User: The target is the anti-anti-sigma regulatory factor (antagonist of anti-sigma factor) from Herbaspirillum.

Target sequence: MPLTQSTRDGHLRLLVNGGFTIFQAAEYKPQLLGVIDNADEMLEMDLSGVDEIDTTGLQLLLLMKREAALQYKQLFFNGISPAVQNVIDMLHLQGTFDIQPSIQGLA

Starting antibody Fv: VH: QVQLVQSGAEVKKPGASVKVSCKASGYNVDMRYIHWVRQAPGQGLEWMGRIDVKKGTAKYAPRLQDRVTMTRDTSTSTVYMELSSLRSEDTAVYYCARPPPPTIDVDLGLHYWGQGTTVTVSS VL: DVVMTQSPLSLPVTLGQPASISCKSSQSLLHRNGNNYLNWFQQRPGQSPRRLIYKASNRDSGVPDRFSGSGSGTDFTLKISRVEAEDVGVYYCMQSVQYPRTFGQGTRLEIK

Computed backbone of the complex, before any changes:
């Protein structure tokens, strides 16, 4: 299942597996916005299973962070795959995702 | 500047109900979570519940859930807290409160507070 | 419910001297996202509560830098580096890690 919802410690959790690119964006966007609407104060997102991400996928993650904040909900990450880490590092968005820069990603 | 303006003082008899209003005014008056907190004379603060203004749903303190109802009127940027089956122990100042304007780092706290509404329950 | 316990309940202080207020919770306020959801409020006589500190150590806007918060998990402290006359009032801690939100009993700060 590429998008899996569960509950962990009483808070809504979303696991993402596989591609998170322009090829998934149109299908995923309404599902992701619905997940934010259903969360109560906090939403955990686990990106450890993401094997490919592009700038469209990253823009969708940024949209989710903004939407969660507008709804007074904390979006936090409990896993970042190497693919996601590389794109975040390339664009210098580590602060936005509360992660440290990768040494390999600082080209 | 955001202001939360509450309805005026109320005097009620035991067994009655009271409905207190809280209206947001000022710039950027969008409301999402509005909390209610009360304070009996000479006592500390007690959280009563919270309403999600967009959804119209609420969470209540378990000790009050059978007697408290929170509602909203989005057209007037107003929320209501109704407490039924009043007892003398319900004599208190009732406050509405909300988190600060949204930022990327949500703090889940209560930054803006109304002026308080005194409710007196006496025979 | 998370029980919040403040000490002392009464705190007489000489003007210009430091003050320290303890808040202990019955459960950890440290969420696995790394944040401690502990808030400090000041209530001056006759006024609504005013938030001073959120997430254990962050000063709210407009709060003087003589106020600071510290601690993690179950043990938290509010410090006032130099007490001023305007600091008279009751101070409350509140957890926001879960529902219902719960407050400490309050600490009354007075000038002696």
């Amino acid at each position: 299942m590429p998008l899996t919802q569960s509950t962990r410690d009483g808070h809504l959790r979303l696991l993402v597996n596989g591609g998170f690119t322009i090829f998934q964006a149109a299908e995923y966007k309404p599902q992701l916005l619905g997940v934010i609407d259903n969360a109560d104060e906090m939403l955990e997102m686990d990106l450890s299973g993401v094997d490919e991400i592009d700038t469209t996928g990253l823009q969708l993650l940024l949209l989710m962070k903004r939407e969660a904040a507008l709804q007074y909900k904390q979006l936090f990450f409990n896993g970042i795959s190497p693919a996601v880490q590389n794109v975040i590092d390339m664009l210098h968005l580590q602060g936005t995702f509360d992660i440290q820069p990768s040494i390999q990603g600082l080209a | 500047q955001v202001q939360l303006v509450q309805s005026g003082a109320e005097v009620k008899k035991p067994g009655a109900s009271v409905k207190v209003s809280c209206k947001a005014s000022g710039y950027n008056v969008d409301m999402r979570y509005i909390h209610w907190v009360r304070q009996a004379p000479g006592q500390g603060l007690e959280w009563m519940g919270r309403i999600d203004v967009k959804k119209g749903t609420a969470k209540y303190a378990p000790r009050l859930q059978d007697r408290v109802t929170m509602t909203r009127d989005t057209s007037t940027s107003t929320v209501y807290m109704e407490l039924s089956s009043l007892r003398s122990e319900d004599t208190a100042v009732y406050y509405c409160a909300r988190p600060p304007p949204p930022t990327i780092d949500v703090d889940l706290g209560l930054h803006y507070w109304g002026q308080g509404t005194t409710v007196t329950v006496s025979s | 419910d998370v029980v919040m316990t403040q000490s002392p309940l009464s705190l007489p202080v000489t003007l210009g001297q430091p003050a320290s207020i303890s808040c202990k919770s019955s459960q950890s306020l440290l969420h696995r996202n790394g944040n401690n959801y502990l808030n400090w409020f000041q209530q001056r006589p006759g006024q609504s509560p005013r938030r001073l500190i959120y997430k254990a150590s962050n000063r709210d806007s407009g709060v003087p830098d003589r106020f600071s918060g510290s601690g993690s998990g179950t043990d938290f402290t509010l410090k006032i580096s130099r007490v001023e006359a305007e600091d008279v009032g009751v101070y409350y801690c509140m957890q926001s890690v879960q529902y219902p939100r719960t407050f400490g009993q309050g600490t009354r700060l007075e000038i002696k």

Model: The structures and binding effects discussed here are computed predictions, not measurements.

User: With each chain numbered sequentially, what does heavy-chain P102→K do?

Model: It is predicted to bind about as well as the starting design, which stays the running best. In CDR-H3, proline and lysine both rest against target L70 and Y72. The hydrocarbon stretch of lysine may stand in for the proline ring.

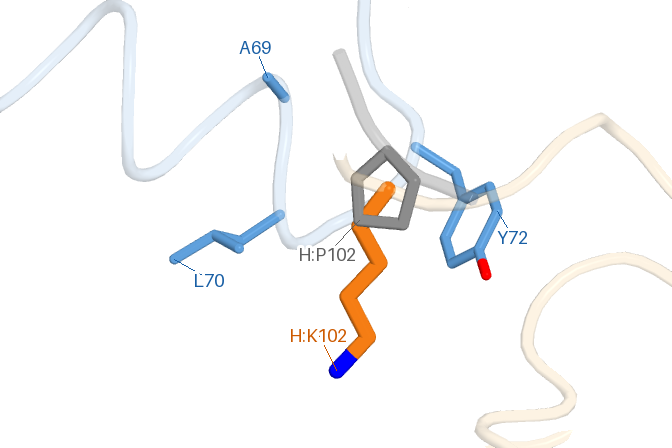
Heavy-chain P102→K near target A69, L70 and Y72, with the old side chain gray, the new one orange and target residues blue. The close-ups each come from a single predicted structure, whose polar contacts are dashed; the text goes by what most predictions agree on, which may be fewer bonds.

User: What about heavy-chain P100→G, in the same loop?

Model: This variant is predicted to bind better and becomes the running best. Both residues only graze target Y72, but contacts shift elsewhere. Y72 gains a hydrogen bond to the heavy-chain D30 backbone and lies against heavy-chain R98 instead of P99, while heavy-chain L108 reaches target M42. Glycine's flexibility may let the loop settle more favorably.

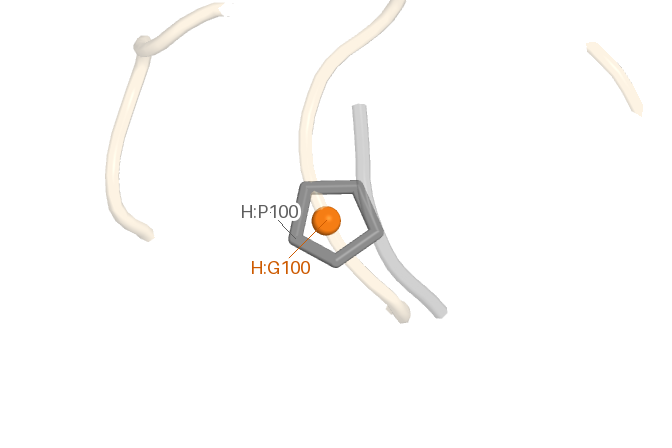
Heavy-chain P100→G, with no target residue near enough to draw.

User: And heavy-chain V53→T together with light-chain N35→Y?

Model: Predicted binding is essentially unchanged, so neither is kept. Heavy-chain position 53, in CDR-H2, has no lasting target contact either way. In CDR-L1, the asparagine brushes target Q74, whereas the tyrosine hydrogen-bonds to target D98. An added hydrogen bond need not bring a net gain.

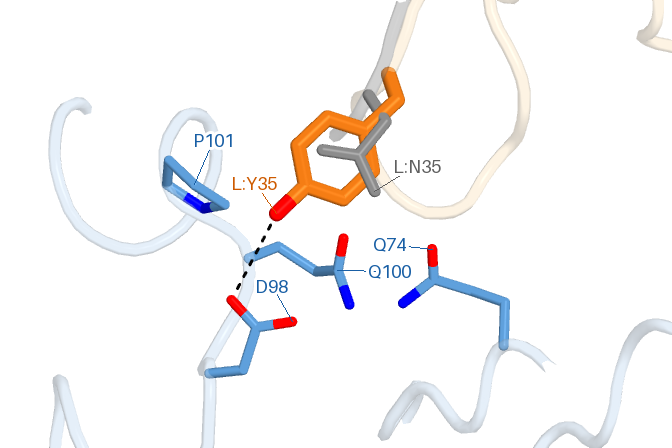
Light-chain N35→Y beside target Q74, D98, Q100 and P101.

User: How do light-chain R32→Y and N33→W fare?

Model: The pair is predicted to bind far worse than the running best and is dropped. In CDR-L1, the arginine forms salt bridges with target D9 and E44 and touches R8 and F76. Tyrosine keeps the R8 contact and hydrogen-bonds to target H11, but has no charge for the bridges. Tryptophan extends the asparagine's contact with F76 to target H11, M42, E44 and Q100. Lost charge pairing may outweigh this broader contact, though neither substitution is tried alone.

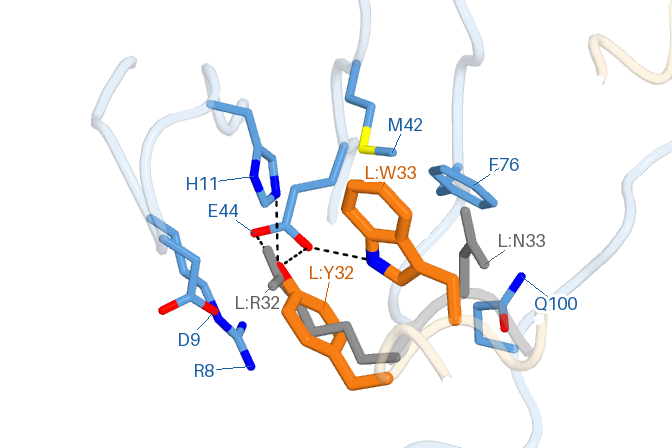
Light-chain R32→Y and N33→W among target R8, D9, H11, M42, E44, F76 and Q100.

User: What happens with heavy-chain D30→A?

Model: It makes no clear difference to predicted binding, and the aspartate stays. This CDR-H1 position loses its backbone hydrogen bond to target Y72, which alanine only skims, while heavy-chain P99 regains contact with Y72. That bond appears dispensable.

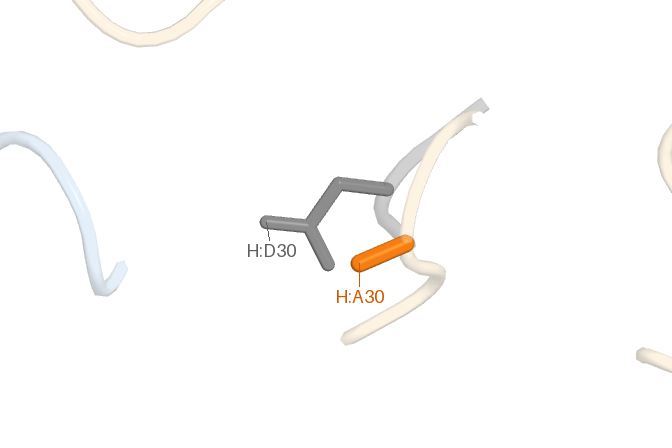
Heavy-chain D30→A, with no target residue within drawing range.

User: And heavy-chain I104→V?

Model: The variant is predicted to bind much like the running best and is not carried forward. The CDR-H3 isoleucine leans on target K65, while the shorter valine makes only glancing contact with K65, A69 and Q74. The heavy-chain D30 bond to target Y72 also goes. Close contact with K65 seems to matter little.

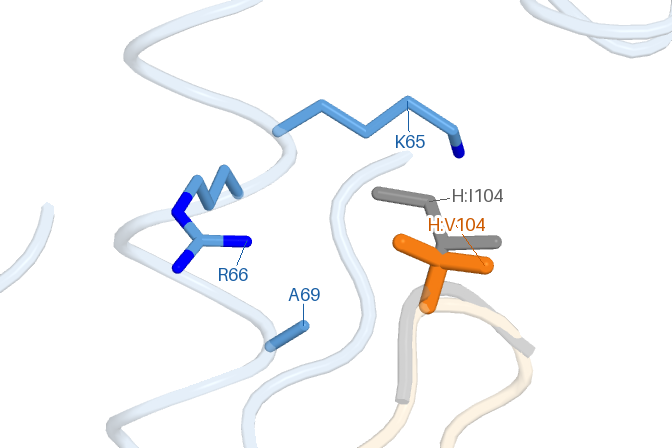
Heavy-chain I104→V near target K65, R66 and A69.

User: What comes of the step combining heavy-chain R32→W and Y33→D?

Model: It is predicted to bind far worse, and both substitutions are discarded. The original CDR-H1 residues both touch target Y72, with the arginine hydrogen-bonding to target Q71 and the tyrosine to the target E41 backbone. The variant cannot be placed reliably, so its contacts are unknown. An aspartate near target D40 and E41 could be repelled, but the bulky tryptophan may also contribute.

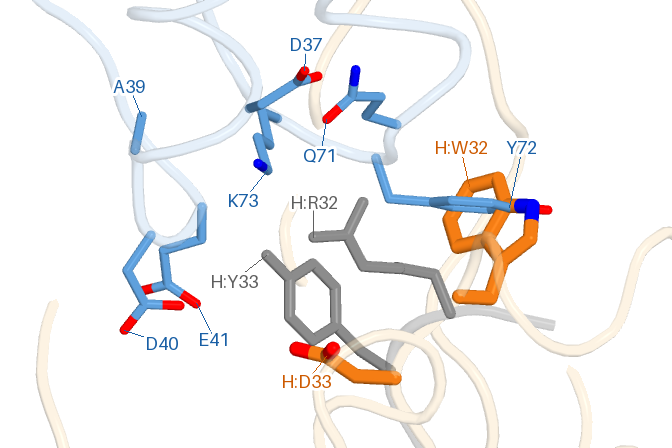
Heavy-chain R32→W and Y33→D, overlaid on the earlier design's pose near target D40, E41, Q71 and Y72.

User: What does heavy-chain R98→Y do?

Model: With tyrosine, the design is predicted to bind worse, so arginine remains. At the base of CDR-H3, the arginine both hydrogen-bonds to target Y72 and lies against it, whereas tyrosine hardly reaches it. New hydrogen bonds, from the heavy-chain G100 backbone to Y72 and from light-chain Y37 to target Q74, apparently do not compensate.

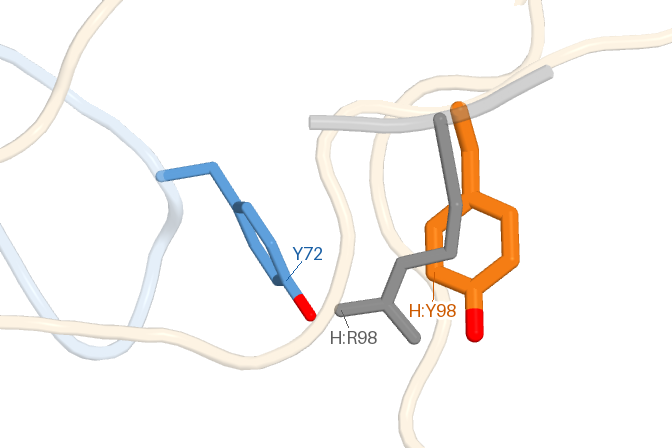
Heavy-chain R98→Y beside target Y72.

User: How about heavy-chain G109→S with light-chain N33→S?

Model: This combination is predicted to bind better, and both substitutions join heavy-chain P100→G in the running best. The CDR-H3 position has no persistent target contact before or after, and the CDR-L1 serine touches target F76 as asparagine does. Elsewhere, heavy-chain D30 and R32 lose their hydrogen bonds to target Y72 and Q71, and heavy-chain D52 approaches the similarly charged target D40. These contacts do not explain the gain, and neither serine can be credited alone.

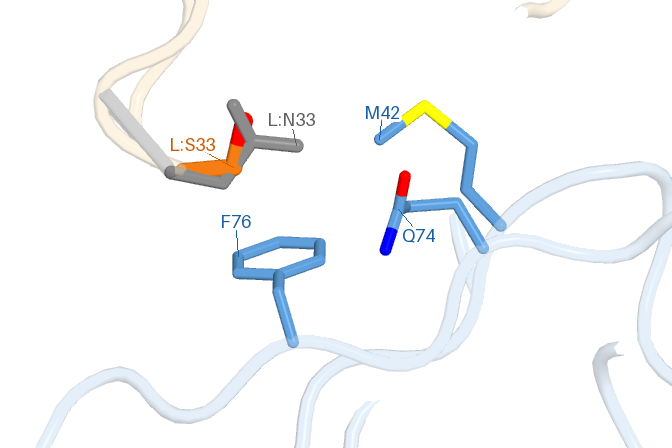
Light-chain N33→S near target M42, Q74 and F76.

User: And heavy-chain R50→H with heavy-chain V106→D?

Model: That design is predicted to bind far worse than the running best and is set aside. The CDR-H2 arginine forms salt bridges with target D40 and E41, and the CDR-H3 valine nestles against target A69, Y72, K73 and Q74. No dependable arrangement emerges for the variant. Mostly neutral histidine could weaken the charge pairing, and aspartate could be costly to bury, but the effects cannot be separated.

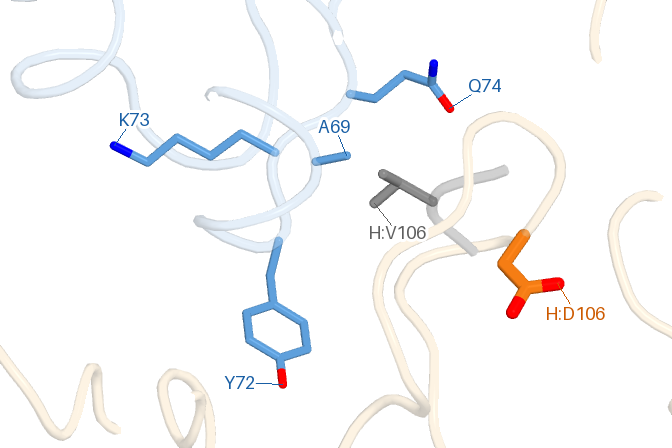
Heavy-chain V106→D, superimposed on the earlier design's pose beside target A69, Y72, K73 and Q74.

User: What about heavy-chain Y33→K?

Model: The lysine variant is predicted to bind far worse, so tyrosine is retained. The tyrosine sits against target E41 and Y72 and hydrogen-bonds to the E41 backbone. Lysine instead makes a salt bridge with target D40 and a hydrogen bond to its backbone, while heavy-chain K59 loses its bridge to D40 and heavy-chain R50 its bridge to E41. The new charge may compete with existing partners while giving up the ring's fit.

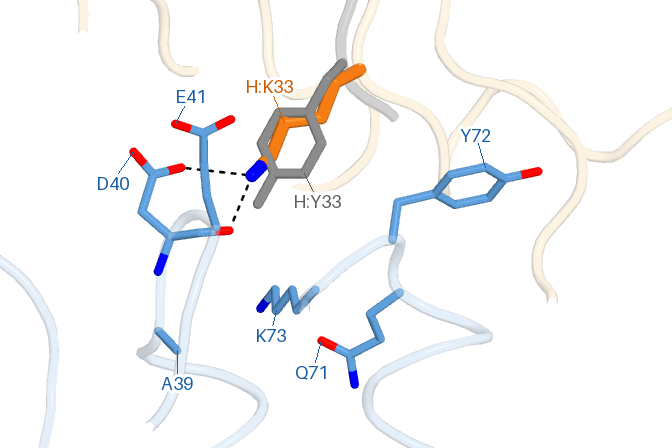
Heavy-chain Y33→K among target A39, D40, E41, Q71, Y72 and K73.

User: How does heavy-chain P102→I do alongside light-chain R32→K?

Model: Together they give a design predicted to bind far worse, and neither is adopted. Isoleucine preserves the proline's contacts with target L70 and Y72. Lysine keeps the arginine's salt bridges to target D9 and E44 and its contact with F76, but no longer lies against R8. Arginine's flat guanidinium group may matter, or isoleucine may strain CDR-H3, but such modest contact changes leave the large drop unexplained.

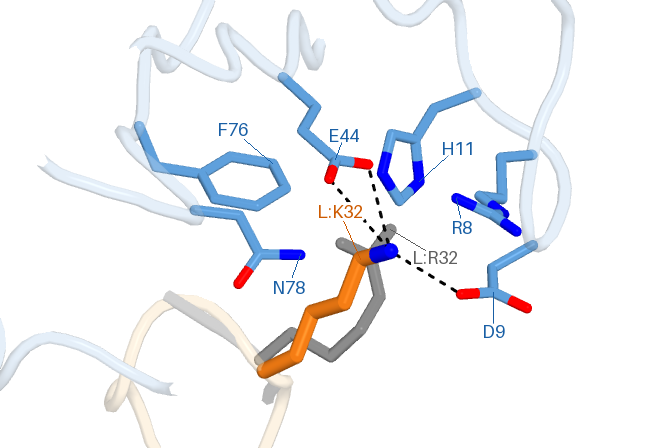
Light-chain R32→K with target R8, D9, H11, E44, F76 and N78.

User: What follows from heavy-chain K55→D?

Model: It is predicted to bind far worse, leaving the running best unchanged. The CDR-H2 lysine hydrogen-bonds to the backbone of target D37 and N38, despite lying near the positive K73. Aspartate holds no stable contact, and heavy-chain Y33 and R50 also lose their contacts with target E41. Backbone carbonyls at this helix end probably suit a long, positive donor better than a short acid.

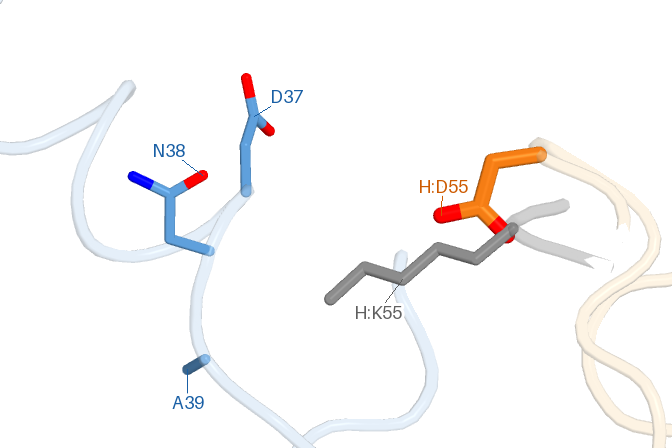
Heavy-chain K55→D near target D37, N38 and A39.

User: And heavy-chain N28→L?

Model: Predicted binding stays about level, and the substitution is not kept. Neither residue at this CDR-H1 position engages the target consistently, which probably explains the indifference.

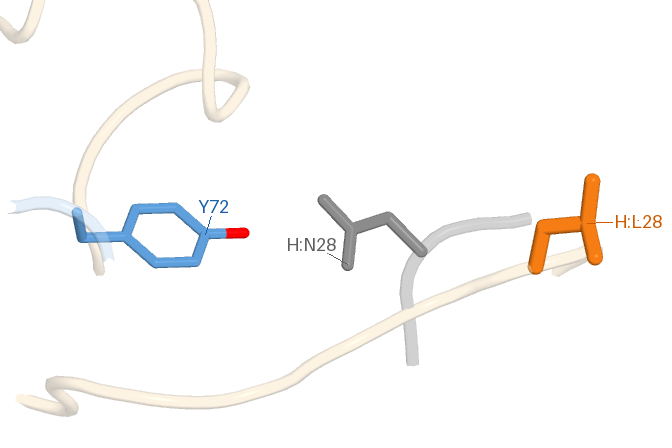
Heavy-chain N28→L, shown with target Y72.

User: What is the effect of heavy-chain L108→N with light-chain S33→K?

Model: The variant is predicted to bind far worse and is not retained. The CDR-H3 leucine lies against target E41 and M42, whereas asparagine meets target Y72 instead. The light-chain lysine touches target F76, as serine does. Heavy-chain Y33 also loses its hold on E41, and heavy-chain R50 its bridge to target D40. Removing a hydrophobic support may unsettle these neighbors, although the lysine could share responsibility.

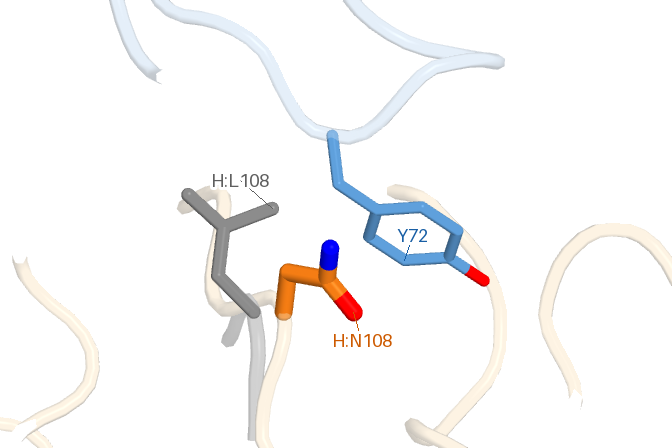
Heavy-chain L108→N beside target Y72, with the old binder overlaid on the new pose.

User: Which design is best overall?

Model: The one carrying heavy-chain P100→G and G109→S and light-chain N33→S. It is predicted to bind far better than the start, with moderate confidence in the modelled interface.

Final sequence: VH: QVQLVQSGAEVKKPGASVKVSCKASGYNVDMRYIHWVRQAPGQGLEWMGRIDVKKGTAKYAPRLQDRVTMTRDTSTSTVYMELSSLRSEDTAVYYCARPGPPTIDVDLSLHYWGQGTTVTVSS VL: DVVMTQSPLSLPVTLGQPASISCKSSQSLLHRSGNNYLNWFQQRPGQSPRRLIYKASNRDSGVPDRFSGSGSGTDFTLKISRVEAEDVGVYYCMQSVQYPRTFGQGTRLEIK

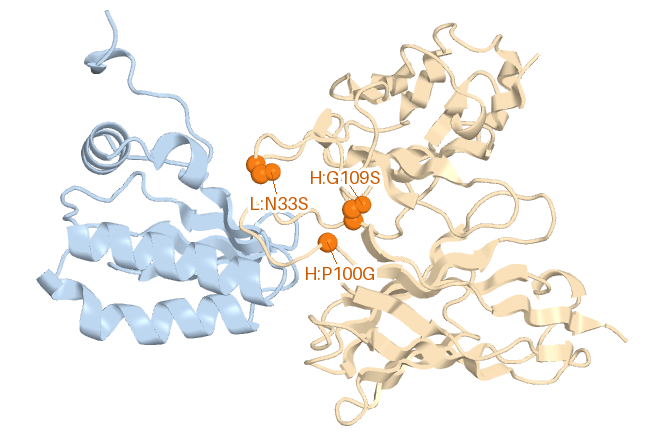
The final complex, with the target pale blue, the binder pale orange and side chains that differ from the start as orange spheres.

User: What does this target want from a binder?

Model: The predictions favor positive side chains facing its acidic patches: heavy-chain R50 and K59 and light-chain R101 around target D40 and E41, and light-chain R32 at target D9 and E44. Single substitutions most directly support three heavy-chain residues: aromatic Y33 between target E41 and Y72, K55 donating hydrogen bonds to the target backbone at D37 and N38, and R98 against Y72.

Hydrophobic heavy-chain V106 and L108 also appear favored, though the evidence for them, as for heavy-chain R50 and light-chain R32, comes from paired substitutions. Heavy-chain K59 and light-chain R101 are supported only by their contacts.

The predicted gains come with small residues: glycine at heavy-chain 100, and the pair of serines at heavy-chain 109 and light-chain 33. The predictions argue against putting new acids near target residues 37 to 41, and against trading established salt bridges or snug contacts for new ones, even when the replacement charge looks complementary.